# Fitting a nanobody to a Staphylococcus saccharolyticus RNA binding protein

How can a binder grip a surface where charged, polar and greasy side chains lie close together? This site on an RNA binding protein from Staphylococcus saccharolyticus mixes helix, strand and loop, and polar groups buried there need partners to replace the water they lose.

Target sequence: MLSGKQMRYLRSLAHKIDPTFHVGKGGMNGNMTKQINEILKNHELVKIHILQNNFDDKNDLAQELASATQSELVQVIGSMIVLYKEVENNKEITLP

Starting nanobody: EVQLVESGGGLVQAGGSLRLSCVASGIISSNRALAWYRQPPGNERDWVATITSQGTYYADSVKGRFTVSRDNAKNTLYLQMNSLEPEDTATYYCWDQKSDIWGQGTLVTVSS

The two are predicted to dock like this:
């Protein structure tokens, strides 16, 4: 569970990163989840671009992505989702 | 509009190596994800490897044997496949994730 201070810190880092992955209108599938999981094993903070136009679907998709990848949902702004997951090796981020 | 053309497939003996190429028409920025998928005979397409601006990522079945890379000057994505096994037999596709566009595929057959 992330504290409010930890969450604010992660959001400050998130504005500096570009999206590395896109999720299309078909939503999430097994191959997408595998790819995101591998990215999260190597990078604790990942930004994903959602291509769907429905705002309510974006929040639902963000929760599904966080649940499927066992990560923390840091931010949903516009079409961008930011996920955080602590890695066992090669930690990049020290939480306050 | 992006078009993707794969090449480099063929017949190779187990233990051998092949390098696949995927040439993209148009400009593909380095900050978008490009991937290789494969479709074994009679099966669905499976993810193989992805390259992003942050790094490269691999399915467990190919880790340590396959390497994905890109040459931005040539607008080309590569897949170096080493220590090939018969289970790697498939049609290999490249995929531009942002546009959801696939290439036509290139067949790799690995004989025992």
């Amino acid at each position: 569970m992330l504290s409010g201070k930890q969450m604010r810190y992660l959001r400050s880092l998130a504005h500096k990163i570009d999206p590395t992955f896109h999720v299309g209108k078909g939503g999430m599938n097994g191959n997408m989840t595998k790819q995101i999981n591998e990215i999260l094993k190597n990078h604790e903070l990942v930004k994903i671009h959602i291509l769907q136009n429905n705002f309510d679907d974006k929040n639902d998709l963000a929760q599904e992505l966080a649940s499927a990848t066992q990560s923390e949902l840091v931010q949903v702004i516009g079409s961008m989702i930011v996920l955080y997951k602590e890695v066992e090796n090669n930690k990049e981020i020290t939480l306050p | 509009e992006v078009q993707l053309v794969e090449s480099g497939g063929g017949l190779v003996q187990a233990g051998g190596s092949l390098r696949l190429s995927c040439v993209a028409s148009g400009i593909i920025s380095s900050n978008r994800a490009l991937a290789w998928y494969r479709q074994p005979p009679g099966n669905e397409r499976d993810w193989v490897a992805t390259i992003t601006s942050q790094g490269t990522y691999y399915a467990d079945s190919v880790k340590g044997r396959f390497t994905v890379s890109r040459d931005n000057a040539k607008n080309t994505l590569y897949l170096q496949m080493n220590s090939l096994e018969p289970e790697d037999t498939a049609t290999y596709y490249c995929w531009d994730q942002k546009s959801d566009i696939w290439g036509q595929g290139t067949l790799v057959t690995v004989s025992s």

Numbering runs sequentially along each chain, without an antibody scheme. All structures and outcomes here are computed predictions, not measurements.

Initially, the nanobody's framework meets the target helix carrying N31, Q35 and E38. Its CDR2 loop reaches target T20, I39 and H43, while CDR3 lies against target F21 and H22. Each mutant carries replacements in the nanobody and is compared with the template, the best design so far.

## Y57F + Q97F

What does phenylalanine do in both CDR2 and CDR3?

Prediction: Y57F + Q97F ranks lower. In the template, Y57 hydrogen-bonds to target H43, and Q97 to target H22 and its backbone. Phenylalanine side chains can form none of these bonds, which may matter, but the mutant has no reliable pose to confirm it.

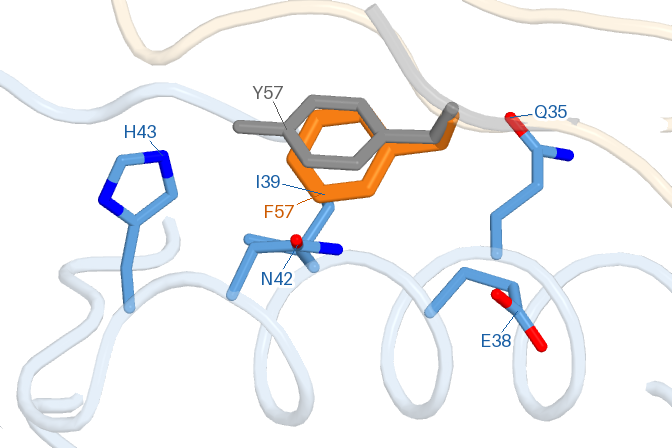
Y57F overlaid on the template pose near target E38, I39 and H43, with the old side chain gray, the new orange and target residues blue. Only one of the repeated predictions is pictured each time, with dashes for its possible hydrogen bonds; only those that persist from model to model count as bonds in the text.

## N31D + Q97F

What if that CDR3 phenylalanine accompanies an acid in CDR1?

Prediction: With N31D + Q97F, predicted affinity falls sharply. Nanobody N31 only grazes target P19, whereas Q97 rests on target F21 and H22. Losing the glutamine seems the likelier cause, though the placement is uncertain and the new charge could contribute.

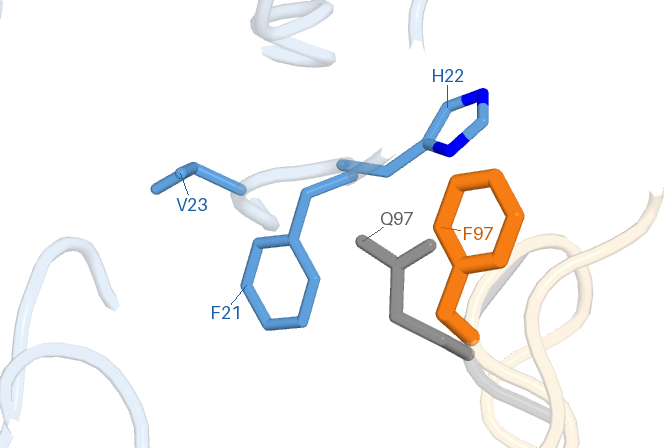
Q97F overlaid on the template pose beside target F21 and H22.

## S53L + Q97W

How do bulkier hydrophobic residues fare in CDR2 and CDR3?

Prediction: S53L + Q97W is strongly disfavored by the calculation. S53 merely brushes target T20. Tryptophan at 97 might stack on target F21, but could also crowd the space where glutamine bonds to target H22. No dependable pose emerges.

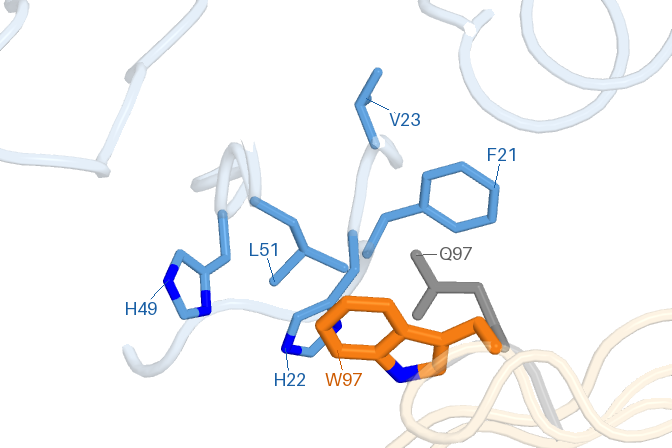
Q97W overlaid on the template pose near target F21, H22 and H49.

## Q97L + K98Y

Do leucine and tyrosine suit CDR3?

Prediction: Q97L + K98Y scores below the template. Both original residues lean on target H22. Leucine is near glutamine's size but lacks its amide, hinting that polarity matters at 97, although an unsettled pose and the tyrosine cloud that reading.

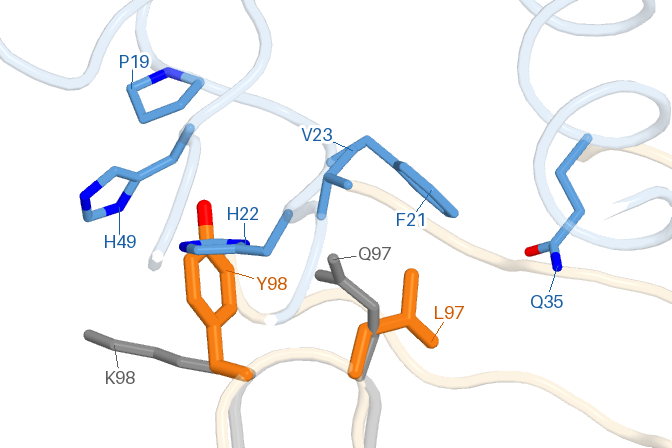
Q97L + K98Y overlaid on the template pose around target F21 and H22.

## K98R + S99N

What about polar replacements further along CDR3?

Prediction: For K98R + S99N, predicted binding is weaker. K98 lies against target H22, and S99 has no lasting contact. Arginine keeps the charge but has a broader tip that may fit differently. With the mutant's position unresolved, the contacts offer no explanation.

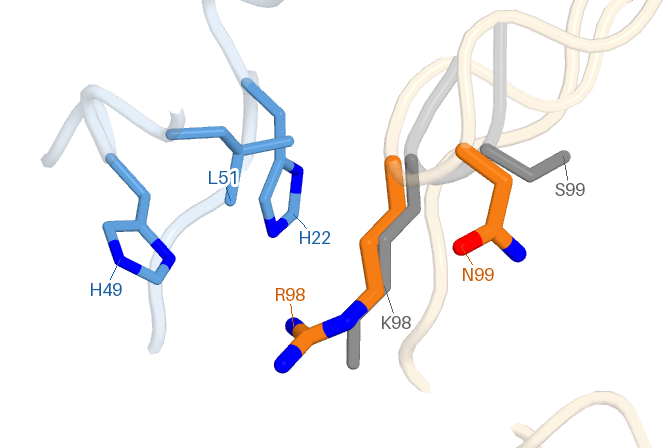
K98R + S99N near target H22, H49 and L51.

## S53G + Y57W

How does CDR2 respond to shrinking one residue and enlarging another?

Prediction: S53G + Y57W ranks far lower and lacks a reliable pose. Y57 nestles against target E38, I39, N42 and H43, where tryptophan may be too wide. Glycine could also loosen the loop.

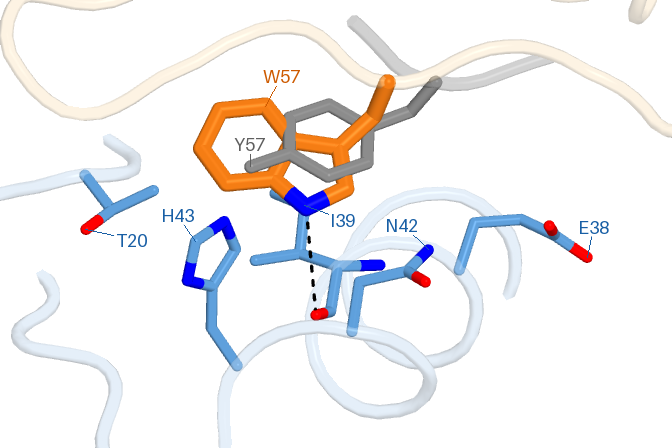
Y57W beside target E38, I39, N42 and H43.

## Y57W + Y58N

And if that tryptophan has asparagine next door?

Prediction: Y57W + Y58N scores far below the template. Y58 has only glancing contact with target E38. Tryptophan at 57 is common to this mutant and the previous one, which suggests crowding against the helix, though neither is placed with confidence.

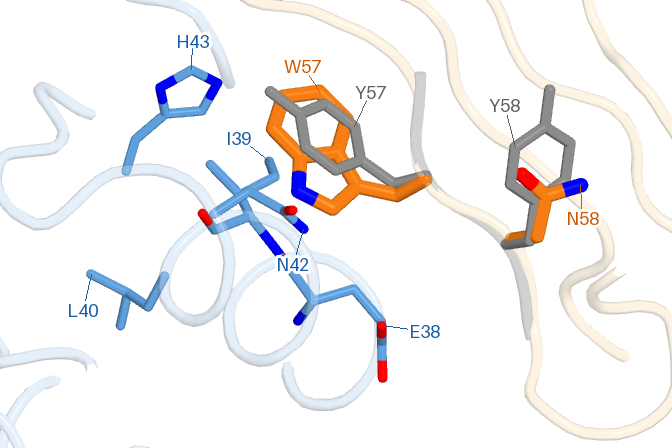
Y57W + Y58N overlaid on the template pose near target E38, I39 and N42.

## Q54E + K98R

What follows from an acid in CDR2 and arginine in CDR3?

Prediction: Q54E + K98R is disfavored by the calculation. Q54 hydrogen-bonds to target T20 and makes a backbone-mediated bond with target H43. Glutamate keeps the shape but trades a hydrogen-bond donor for negative charge. The pose is uncertain, and K98R could equally be responsible.

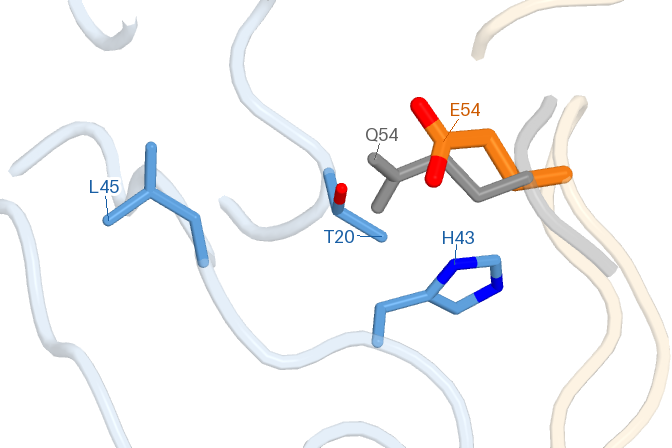
Q54E beside target T20, H43 and L45.

## Y58I + Q97D

How does aspartate in CDR3 fare alongside isoleucine in CDR2?

Prediction: Predicted affinity falls with Y58I + Q97D. Unlike glutamine, aspartate cannot donate a hydrogen bond to the backbone of target H22, and its charge is costly to bury beside target F21. This is inference without a firm pose, and the loss of Y58 may also count.

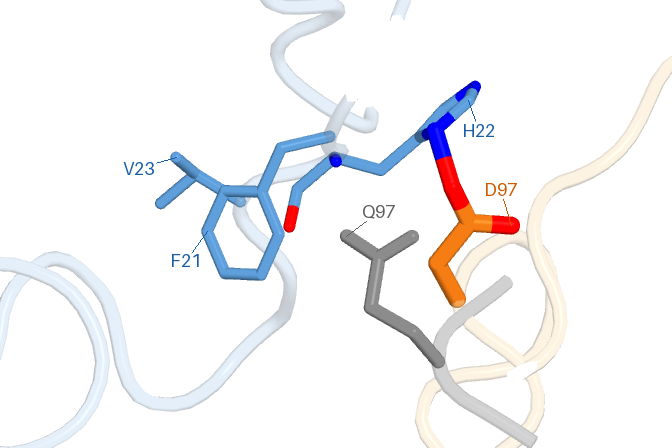
Q97D beside target F21, H22 and V23.

## N31L + K98N

What happens with leucine in CDR1 and asparagine in CDR3?

Prediction: N31L + K98N ranks lower. Nanobody N31 is peripheral, while the shorter asparagine at 98 may give up lysine's contact with target H22. The model cannot place this mutant securely enough to tell.

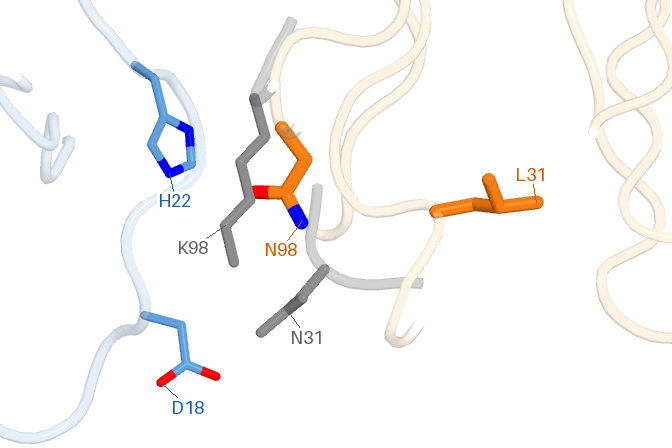
K98N + N31L overlaid on the template pose near target D18 and H22.

## N31S + Q54R

What do serine in CDR1 and arginine in CDR2 bring?

Prediction: N31S + Q54R ranks about level with the template, which is retained. S31 has no steady target contact. R54 still lies on target T20 and H43, hydrogen-bonding to both, and also reaches the backbone of target L45. Arginine appears to fit, but the added bond brings this pair no clear gain.

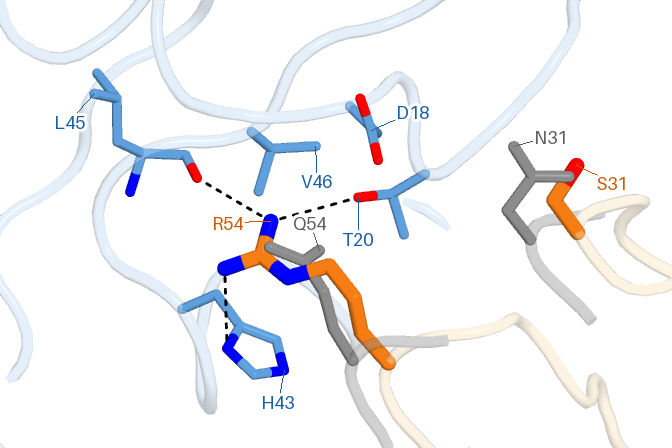
Q54R + N31S with target T20, H43 and L45.

## N31Q + T50I

What comes of glutamine in CDR1 and isoleucine at the base of CDR2?

Prediction: Predicted binding is weaker for N31Q + T50I, with no trustworthy pose. T50 hydrogen-bonds to target Q35. Isoleucine has no hydroxyl, so it could leave that amide short of a partner, though N31Q may contribute.

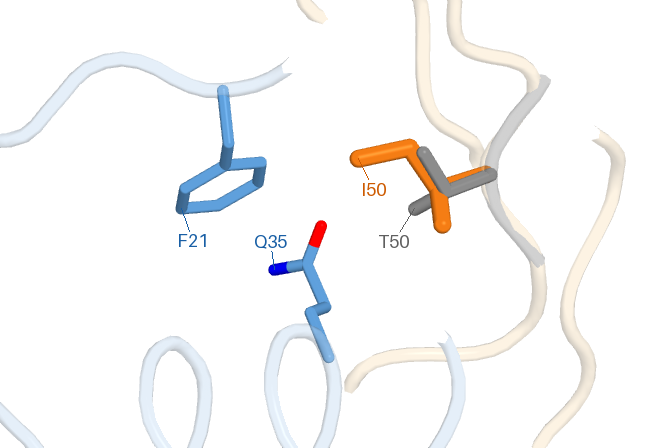
T50I overlaid on the template pose near target F21 and Q35.

## Q54R + Y57F

How do arginine and phenylalanine combine in CDR2?

Prediction: Q54R + Y57F scores below the template, and its placement is unclear. Since R54 was tolerated alongside N31S, suspicion falls on F57, which keeps a bulky ring without the hydroxyl that bonds to target H43.

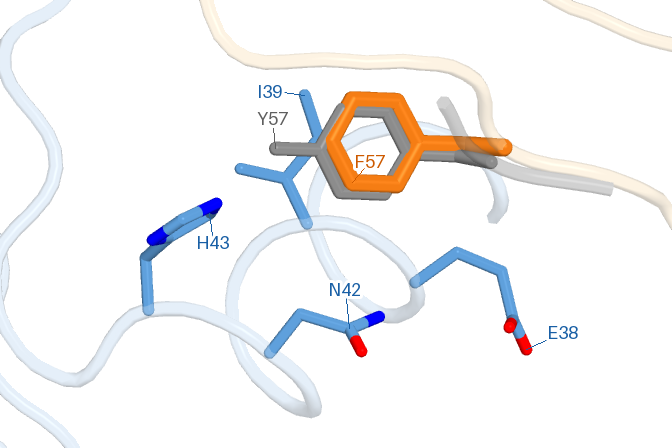
Y57F near target E38, I39, N42 and H43.

## A33M + Y57V

What if CDR1 gains methionine and CDR2 gains valine?

Prediction: A33M + Y57V is disfavored by the calculation. A33 just reaches target T20 and F21, so methionine may crowd them, while valine may be too short to cover target I39. No stable pose separates these possibilities.

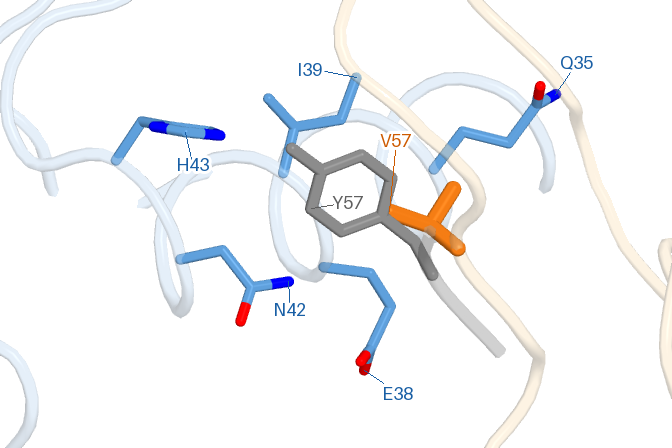
Y57V near target Q35, E38 and I39.

## Y57I + Q97S

How do isoleucine in CDR2 and serine in CDR3 perform?

Prediction: Y57I + Q97S ranks higher and becomes the template. I57 keeps contact with target E38, I39 and N42 but leaves H43. S97 touches target F21 and gives up H22. An unfavorable approach between nanobody K63 and target K41 also disappears.

Hydrogen bonds are lost at both positions, so their loss alone cannot explain the earlier results. Compact side chains may let the surfaces settle together better, though neither replacement can be credited separately.

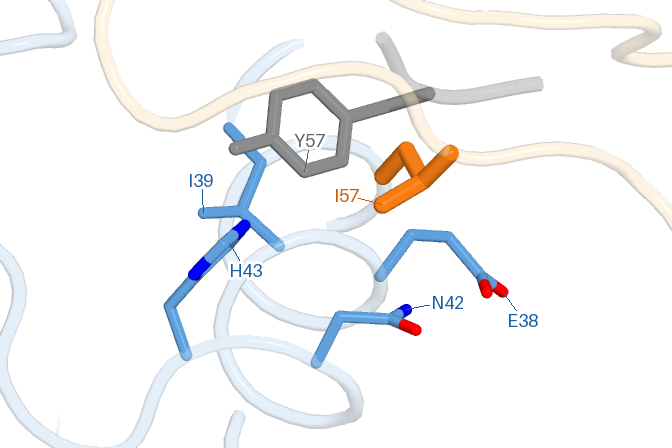
Y57I beside target E38, I39, N42 and H43.

## S97N + S99N

What does a pair of asparagines do in CDR3?

Prediction: Predicted affinity rises with S97N + S99N, and both are carried forward. N97 keeps contact with target F21, regains H22 and hydrogen-bonds to its backbone. N99 makes no steady contact, so the short amide at 97 is the likelier contributor.

Elsewhere, nanobody W47 gains a hydrogen bond to target Q35, and T52 meets target T20. Nanobody A33 loses contact with target F21, and K63 again approaches target K41.

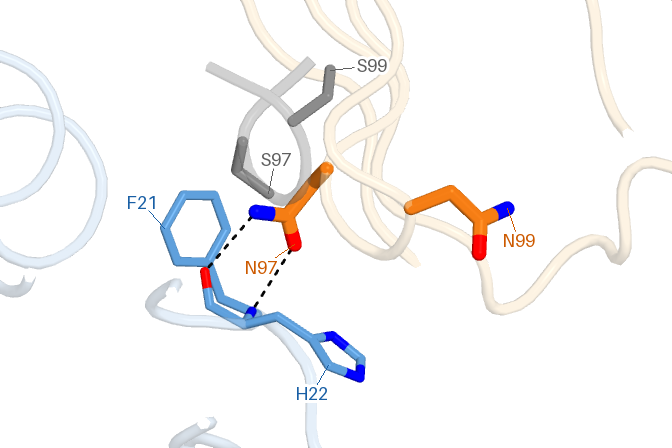
S97N + S99N near target F21 and H22.

## S53R + I57R

What is the effect of two arginines in CDR2?

Prediction: S53R + I57R ranks far lower, without a credible pose. I57 now sits against target Q35, E38 and I39. Arginine might pair with target E38, but its long, charged side chain probably suits this spot poorly. Position 53 is also suspect, since every mutant altering it has dropped steeply.

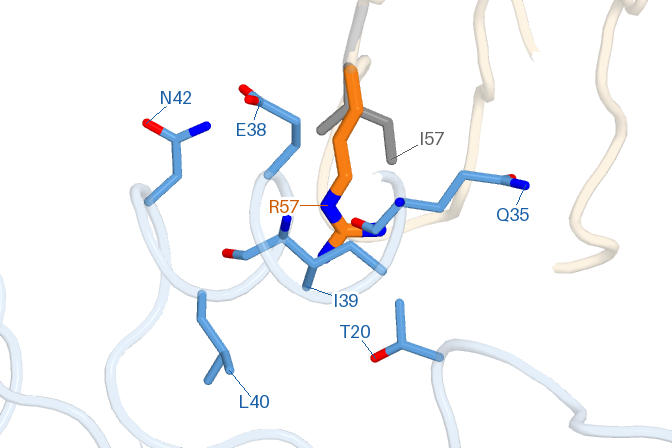
I57R overlaid on the template pose near target Q35, E38 and I39.

## R32E + Q54R

How does a charge reversal in CDR1 combine with arginine in CDR2?

Prediction: With R32E + Q54R, predicted binding is stronger, and both replacements are kept. R54 loses glutamine's hydrogen bond to target T20 but still lies on T20 and H43, adding bonds to target H43 and the backbone of L45. Its reach plausibly helps. Nanobody residue 32 has no steady contact before or after, yet could act through overall charge. Because Q54R brought no gain in earlier pairings, its benefit may depend on context.

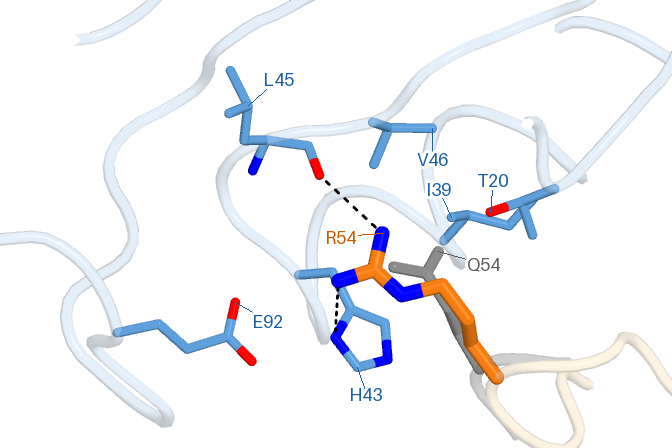
Q54R among target T20, H43, L45 and E92.

## The resulting design

The best design carries R32E + Q54R + Y57I + Q97N + S99N. It ranks far above the starting nanobody, and its interface is modelled with confidence.

Final sequence: EVQLVESGGGLVQAGGSLRLSCVASGIISSNEALAWYRQPPGNERDWVATITSRGTIYADSVKGRFTVSRDNAKNTLYLQMNSLEPEDTATYYCWDNKNDIWGQGTLVTVSS

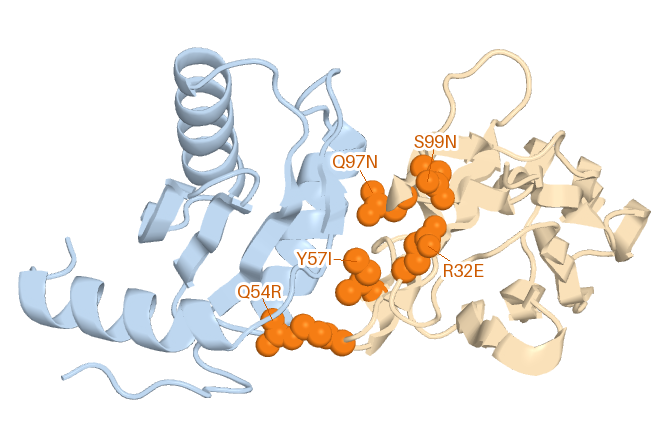
The whole final complex, with the target pale blue, the nanobody pale orange and side chains that differ from the start as orange spheres.

## What does this target want from a binder?

The predictions favor keeping the contacts along the target helix. Nanobody Y37, W47 and T50 hydrogen-bond to target Q35, R45 and W47 make backbone-mediated bonds with target N31, and K63 forms a salt bridge with target E38. Of these, only T50 was varied.

In CDR2, they favor isoleucine at 57, a medium-sized hydrophobe against target Q35, E38 and I39. Position 54 suits a long hydrogen-bond donor, with arginine reaching target H43 and the L45 backbone.

In CDR3, they favor a small, neutral, polar residue at 97, especially asparagine, which bonds to the backbone of target H22. Nearby, nanobody W95 covers target F21 and M32, and K98 rests on target H22.

The calculation disfavors mutants with hydrophobic or acidic residues at 97, with phenylalanine, tryptophan, valine or arginine at 57, with glutamate at 54, or with T50, S53 or K98 replaced. All replacements came in pairs, so these preferences remain inferences, and real binding is untested.